The target was a methyltransferase type 12 domain-containing protein from Pigmentiphaga sp.

Target sequence: MLEPSAGTGNLLRAARLQASGLNFCAVEINPQLVQLLRQAELADRIECRDFLNLTPEDLGRFDRIVMNPPFANAADIRHIRHAASFLRPGGLLVAICAAGPRQHAQLRPLVMAAGGTWEPLPDDAFLAAGTHVRTVLLTWPA

Starting nanobody, numbered sequentially along the chain: QVQLQESGGGLVQAGGSLRLSCAASGSISDFLYMGWYRQAPGKQREFVAISAVVINVSAGSVKGRFTISRDNAKNTVYLQMNSLEPEDTAVYYCNVRYGGTNYWGQGTQVTVSA

This is the structural model for those sequences.
């Protein structure tokens, strides 16, 4: 399982609770956050890199990819599109993105064409950092 | 079609805990989106918690008190409810989204007494 832009490891922590014996790969650009991920021992492989500069030849391909990417300046679109190329055949990407016009125009058509799902979250959904943000939960099959 | 059976509701004193269960027909791994909603008398159904693979999201009103989890071996999703308050009194519904269709259970009553 791959988590691009892992941050403080909240998704990795959730994954460890639900599934044992899986190998987790985390990518995080911020070295201070990488240090927190290493100390928490949440992933089997941790890369301190800009995910957008990595390729499947660098990291390999994965059966599951989970993402809560940065949203500013449509970074969620770029990260999610890039991550789709890291899926193995029969793999699944699950991600949160903003519920904005750019995501609806640029990301939703790709998700739907792949046979995925586009599920707006309820307005009262709580996300990390305590900020109420309108978001979508998407699934993207390989 | 998908069939859902909730259990684990009941009467509990404020500050107590309950664990709700929702058993699904078929493999839970085929249901990428599972969640819990609730409806109090005279109110609209409201979101409580959602699980999609390992992405878990909860309503702000229950953050820190309620935890959603899965057991794929038992084809079951759970809602662990701690530090219950009288305002949590409602019928709790399990939800699965599969093939673009929402499936709902019949609901289980949770009553929290002062």
């Amino acid at each position: 399982m791959l988590e691009p832009s892992a941050g403080t490891g909240n998704l990795l922590r959730a994954a460890r609770l639900q599934a044992s014996g899986l190998n987790f790969c985390a990518v995080e650009i911020n070295p201070q956050l990488v240090q927190l991920l290493r100390q928490a021992e949440l992933a089997d492989r941790i890369e301190c890199r800009d995910f957008l500069n990595l390729t499947p030849e660098d990291l390999g391909r994965f059966d599951r990819i989970v993402m809560n990417p940065p949203f500013a300046n449509a970074a969620d679109i770029r990260h999610i599109r890039h991550a789709a190329s890291f899926l193995r055949p029969g793999g699944l990407l699950v991600a949160i993105c903003a519920a904005g016009p750019r995501q609806h125009a640029q990301l939703r058509p790709l998700v739907m064409a792949a046979g995925g799902t586009w599920e707006p979250l309820p307005d009262d959904a709580f996300l990390a950092a305590g900020t109420h943000v309108r978001t979508v939960l998407l699934t993207w099959p390989a | 079609q998908v069939q859902l059976q909730e259990s684990g509701g009941g009467l509990v004193q404020a500050g107590g805990s309950l664990r709700l269960s929702c058993a699904a027909s078929g493999s839970i791994s085929d249901f990428l989106y599972m969640g819990w909603y609730r409806q109090a008398p005279g109110k609209q159904r409201e979101f409580v918690a959602i699980s999609a693979v390992v992405i878990n999201v909860s309503a702000g009103s229950v953050k820190g008190r309620f935890t959603i989890s899965r057991d794929n071996a038992k084809n079951t999703v759970y809602l662990q409810m701690n530090s219950l308050e009288p305002e949590d009194t409602a019928v709790y519904y399990c939800n699965v989204r599969y093939g673009g269709t929402n499936y709902w259970g019949q609901g289980t009553q949770v009553t929290v007494s002062a």

All structures and changes in binding were computed, and none was confirmed by measurement.

## Round 1: S58L

S58L was expected to improve binding and was carried forward. The starting binder could not be placed reliably on the target. With the substitution, Leu58 in CDR2 lay against target Ala128 and formed a backbone hydrogen bond with Phe126. That bond does not require leucine, so the nonpolar side chain may have helped the loop settle.

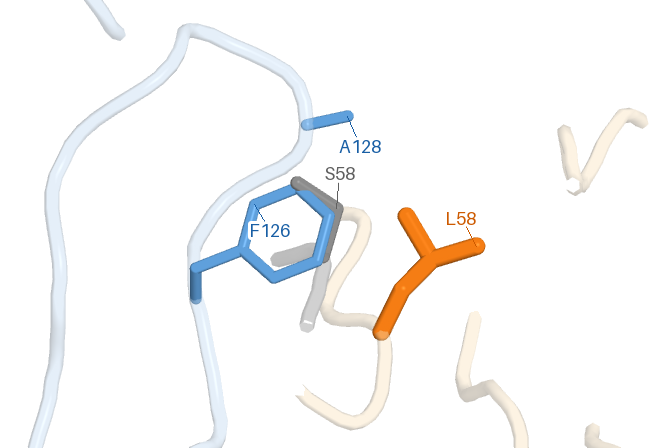
S58L beside target Phe126 and Ala128, with the old side chain gray, the new one orange and target residues blue. Only one of the repeated predictions is pictured each time, with dashes for its possible hydrogen bonds; the description keeps to bonds found in a majority of the models.

## Round 2: G99E+G100P

With G99E+G100P, the modelled binder held the target less firmly, and both substitutions were dropped. Neither CDR3 glycine had made a steady contact, yet the variant had no reliable pose. Losing their flexibility may have distorted the loop.

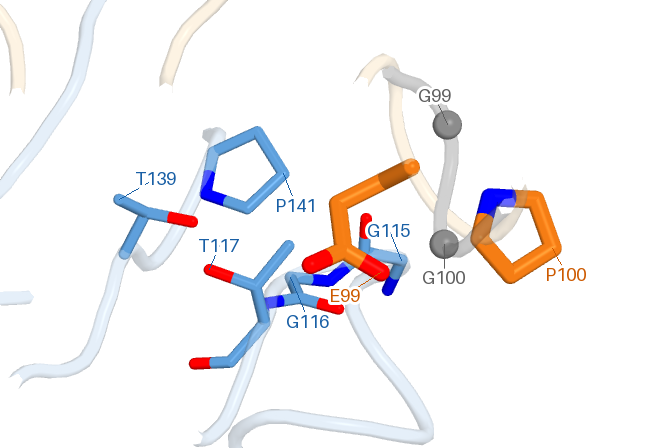
G99E+G100P laid onto the earlier pose, near target Gly115, Gly116 and Thr117.

## Round 3: V54L+L58E

V54L+L58E was tried; binding fell sharply, per the model, and the pair was discarded. In CDR2, Val54 had rested on target Met1, Ala15 and Val66, and Leu58 on Ala128. No dependable pose remained. A reshaped side chain at 54 or a charge at 58 could have been responsible.

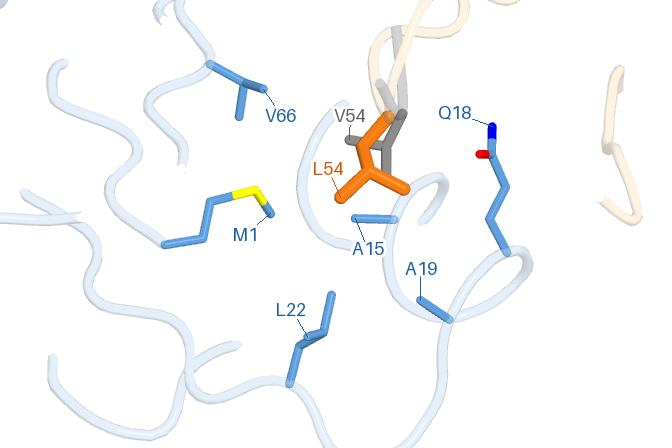
V54L among target Met1, Ala15, Gln18 and Val66.

## Round 4: V53L+R97K

V53L+R97K was expected to strengthen binding and became the best design so far. Leu53 in CDR2 kept valine's contacts with target Arg64, Leu92 and Val94 and also reached Val66, plausibly filling this largely nonpolar strand surface better. Lys97 in CDR3 preserved arginine's salt bridge to target Glu119 but lost its contact with Thr117. Neither substitution was tested alone.

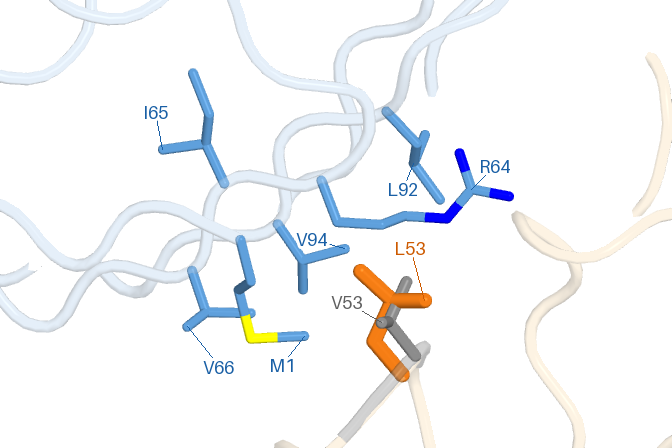
V53L against target Arg64, Val66, Leu92 and Val94.

## Round 5: N56W

With N56W, the binder was predicted to hold the target less firmly, so Asn56 stayed. This CDR2 asparagine had only grazed target Gln18 and Phe126, whereas tryptophan pressed against Gln18. The closer contact did not explain the loss, though the bulky ring may have fitted the loop poorly.

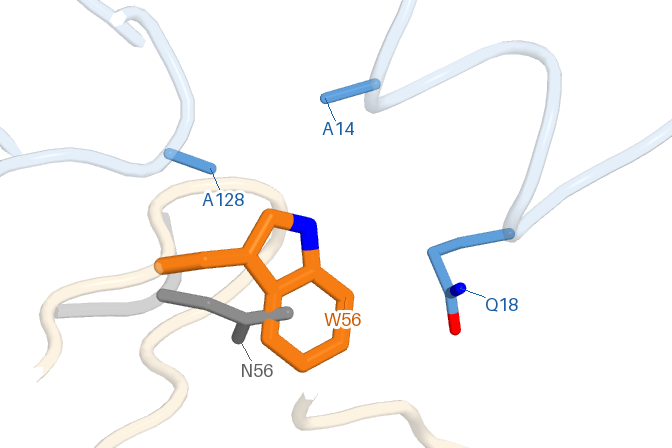
N56W near target Ala14, Gln18 and Ala128.

## Round 6: L53D+V54E

Under L53D+V54E, computed binding dropped steeply, and neither substitution was kept. Binder Leu53 had covered target Arg64, Val66, Leu92 and Val94, while Val54 met Ala15, Gln18 and Val66. The variant could no longer be placed with confidence, probably because burying acidic groups on this mostly hydrophobic patch was too costly.

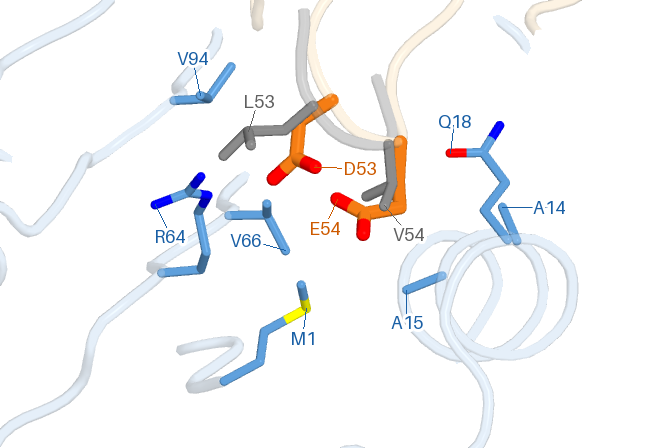
L53D+V54E near target Ala15, Gln18, Arg64, Val66 and Val94.

## Round 7: D30S+L58I

D30S+L58I was expected to weaken binding and was set aside. Asp30 in CDR1 had formed a salt bridge with target Arg64, while serine made no steady contact. Binder Leu58 had by then only brushed target Ala125 and Phe126, and isoleucine restored the backbone bond to Phe126. The lost charge pair may have outweighed this and other new backbone bonds.

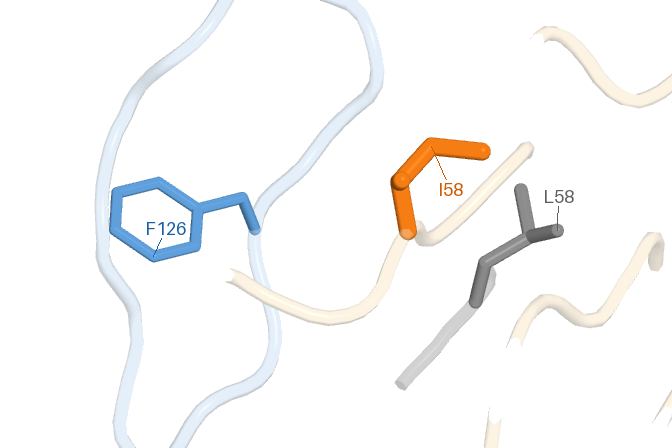
L58I beside target Phe126.

## Round 8: F31T+N56D

With F31T+N56D, the modelled binder held the target about as firmly, and the pair was not adopted. Threonine gave up the contact between Phe31 in CDR1 and target Leu92. Binder Asp56, replacing a loosely engaged asparagine, made a backbone hydrogen bond with target Ala128. The loss and gain may have cancelled, or both may have mattered little.

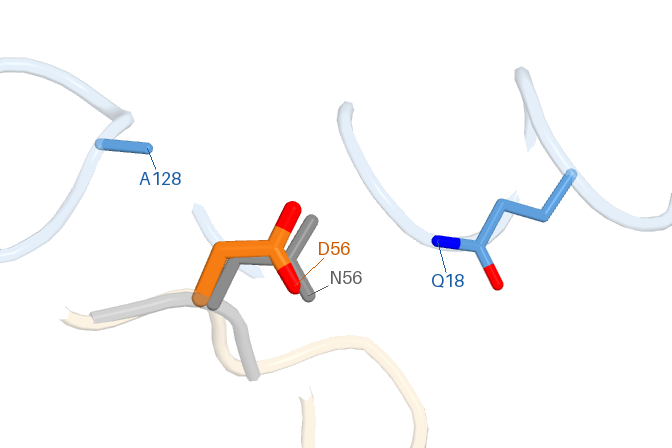
N56D near target Gln18 and Ala128.

## Round 9: I55R

I55R was tried; predicted binding declined, and Ile55 was retained. This CDR2 isoleucine had nestled against target Val94, Ile96 and Leu137. The binder took a different pose, with arginine touching target Leu121 and hydrogen-bonding to Thr135. The hydrophobic site probably could not accommodate a long, charged side chain.

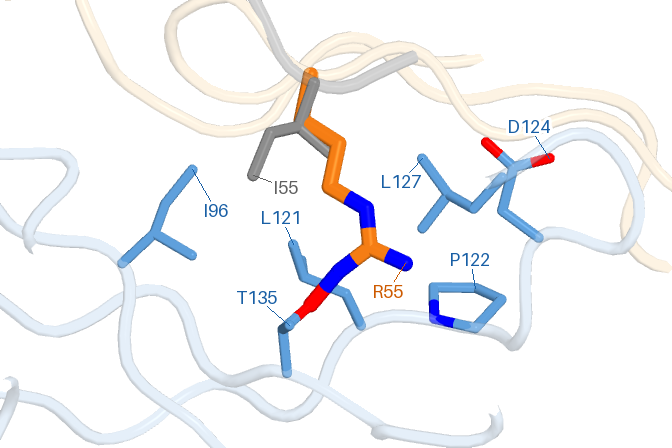
I55R near target Ile96, Leu121 and Thr135, with the old binder laid onto the new pose.

## Round 10: Y33Q+V54Y

Y33Q+V54Y was expected to leave binding about as it was and was not carried forward. Tyr33 in CDR1 had lain across target Glu119, Leu137 and Thr139; glutamine instead hydrogen-bonded to Thr117. Binder Tyr54 kept valine's contacts with target Ala15 and Gln18 and exchanged Val66 for Met1. Position 54 thus appeared to have room for a ring, at least in this pairing.

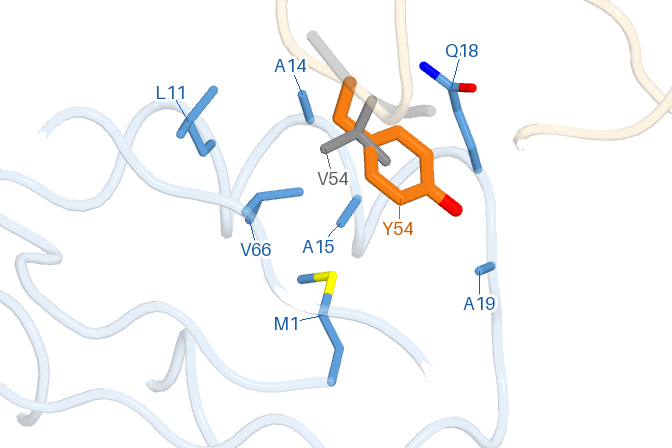
V54Y among target Met1, Ala15, Gln18 and Val66.

## Round 11: I50T+I55T

With I50T+I55T, the binder held the target far less firmly in the model, so both CDR2 isoleucines stayed. Both had touched target Leu137, and Ile55 had also met Val94 and Ile96. No reliable pose survived. Threonine is branched like isoleucine but smaller and polar, suggesting that this surface needed hydrophobic bulk.

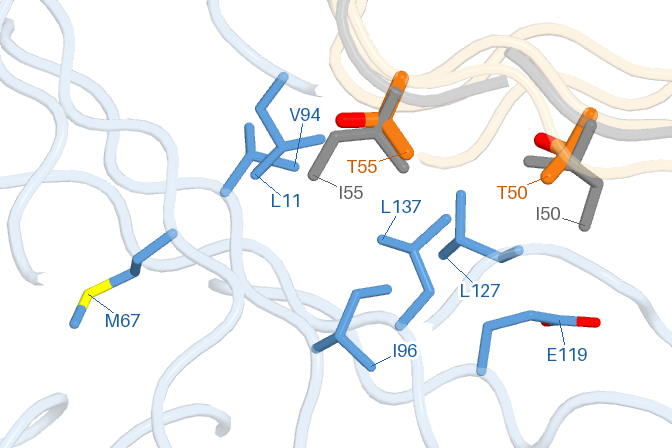
I50T+I55T near target Val94, Ile96, Glu119 and Leu137.

## Round 12: L32Q+Y33T

With L32Q+Y33T in place, computed binding rose sharply, giving a new best design so far. Leu32 in CDR1 had made no steady contact, but glutamine lay against target Thr117 and Thr139 and hydrogen-bonded to the Gly115 backbone. Binder Thr33 only skimmed those threonines, giving up tyrosine's packing on Glu119, Leu137 and Thr139.

Binder Ile50, Ala52 and Ile55 also gained contacts with target Glu119, Val94 and Leu11, respectively. The amide may have anchored CDR1 on a polar edge while the smaller neighbor let CDR2 settle closer, although their contributions were not separated.

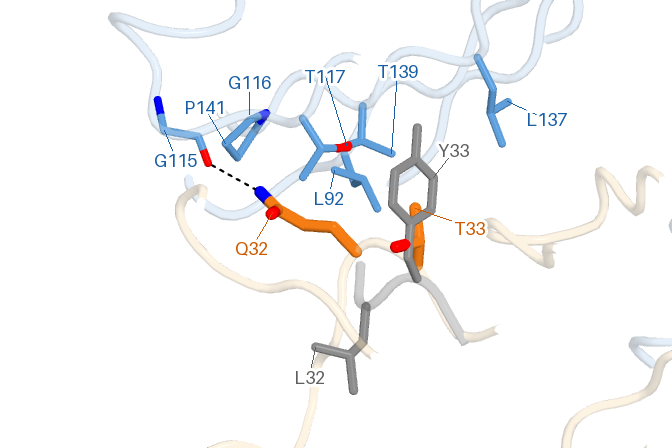
L32Q+Y33T beside target Gly115, Thr117, Leu137 and Thr139.

## Round 13: L53K+N56D

L53K+N56D was expected to reduce binding and was dropped. Binder Lys53 still touched target Leu92, but lost leucine's packing on Val66 and Val94 and brought a positive charge close to Arg64. Binder Asp56 again bonded through its backbone to target Ala128. Since N56D had been tolerated in round 8, lysine was the likelier cause.

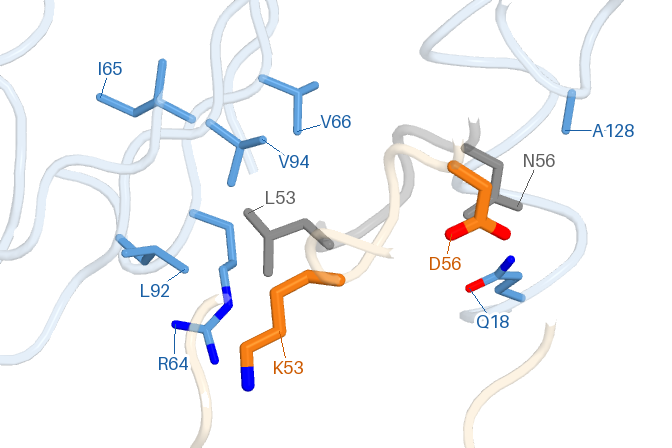
L53K+N56D near target Arg64, Val66, Leu92, Val94 and Ala128.

## Round 14: Y98R+G100L

With Y98R+G100L, the binder was predicted to hold the target more firmly, and both CDR3 substitutions were kept. Position 98 made no steady contact as tyrosine or arginine. Binder Gly100 had just grazed target Gly115 and Gly116, whereas leucine reached Met112. This hydrophobic contact offered a plausible explanation, but an indirect effect of Arg98 could not be excluded.

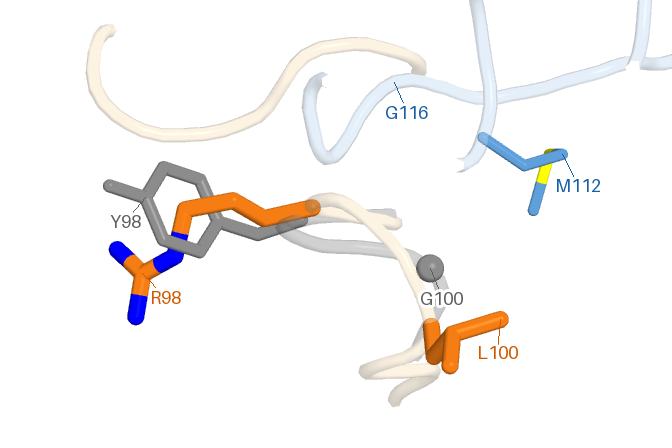
Y98R+G100L near target Met112 and Gly116.

## Round 15: M34V+L58Y

M34V+L58Y was tried; binding held roughly steady, per the model, and the pair was not kept. Position 34 in CDR1 had no lasting target contact with either side chain. Binder Tyr58, like leucine, only brushed target Ala125, so the ring apparently found little to grip.

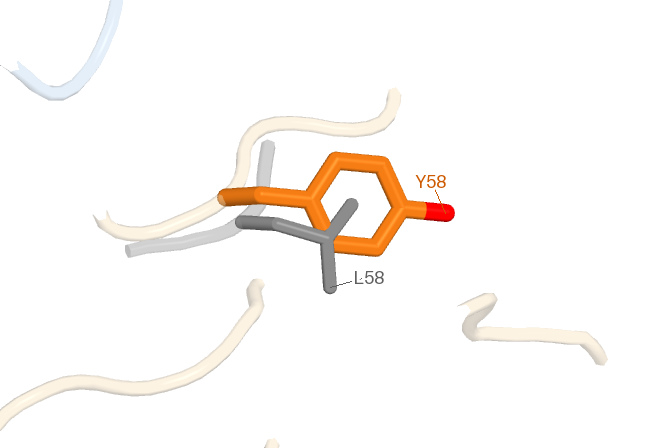
L58Y, with no target residue close enough to be drawn.

## Round 16: N56S+L58Y

N56S+L58Y was expected to make little difference to binding, and the best design so far stood. Binder Ser56 lost asparagine's faint contact with target Gln18, while Tyr58, like leucine before it, hardly reached Ala125. Both side chains seemed peripheral in this pose.

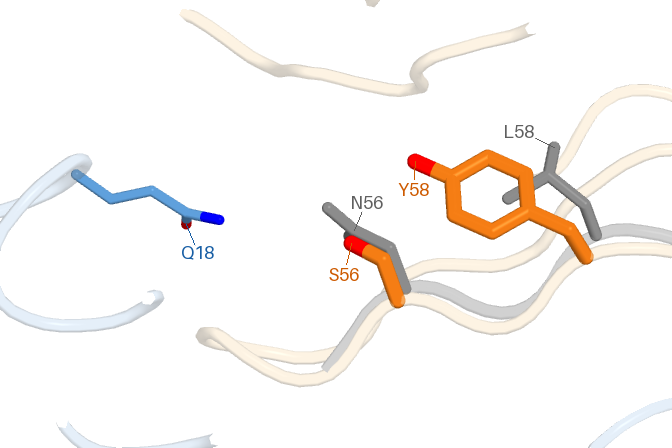
N56S+L58Y, with target Gln18 nearby.

## Round 17: Q32S+T33I

With Q32S+T33I, the modelled binder held the target less firmly, and the pair was discarded. Binder Ser32 lost glutamine's bond to target Gly115 and its packing on Thr117 and Thr139, presumably being too short. Binder Ile33 pressed on target Thr117, Leu137 and Thr139 more than threonine had, and Asp30 regained its salt bridge to target Arg64. However, binder Ile50 and Ala52 lost contacts gained in round 12, consistent with CDR1 influencing how CDR2 sat.

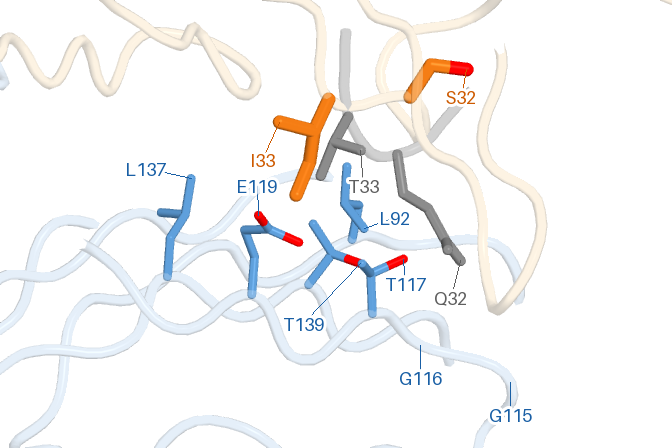
Q32S+T33I near target Gly115, Thr117, Leu137 and Thr139.

## The final design and what the predictions favored

The best design overall came from round 14 and carried L32Q+Y33T+V53L+S58L+R97K+Y98R+G100L. It had a confidently modelled interface and far stronger predicted binding than the start.

Final sequence: QVQLQESGGGLVQAGGSLRLSCAASGSISDFQTMGWYRQAPGKQREFVAISALVINVLAGSVKGRFTISRDNAKNTVYLQMNSLEPEDTAVYYCNVKRGLTNYWGQGTQVTVSA

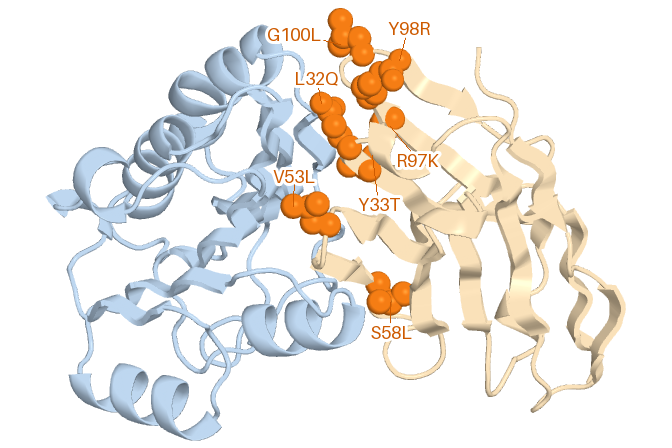
The final complex, with the target pale blue, the binder pale orange and side chains that differ from the start as orange spheres.

The predictions favored a hydrophobic CDR2, with binder Ile50, Ala52, Leu53, Val54 and Ile55 covering target Leu11, Ala15, Val66, Leu92, Val94 and Leu137. Binder Phe47 and Val57 extended this surface to target Leu121, and the Gly60 backbone bonded to target Asp124.

Around that core, they favored a polar side chain at binder position 32 long enough to reach the target's Gly115 backbone, paired with a small threonine at 33. In CDR3, the preferred arrangement had a positive charge at 97 opposite target Glu119, glycine at 99 bonding to the Gly115 backbone, and leucine at 100 against Met112. Binder positions 34, 56 and 58 tolerated some variation late in the run.

The changes to avoid, though mostly tested in pairs, were charges at binder positions 53 to 55, threonines at 50 and 55, tryptophan at 56, serine with isoleucine at 32 and 33, and glutamate with proline at 99 and 100.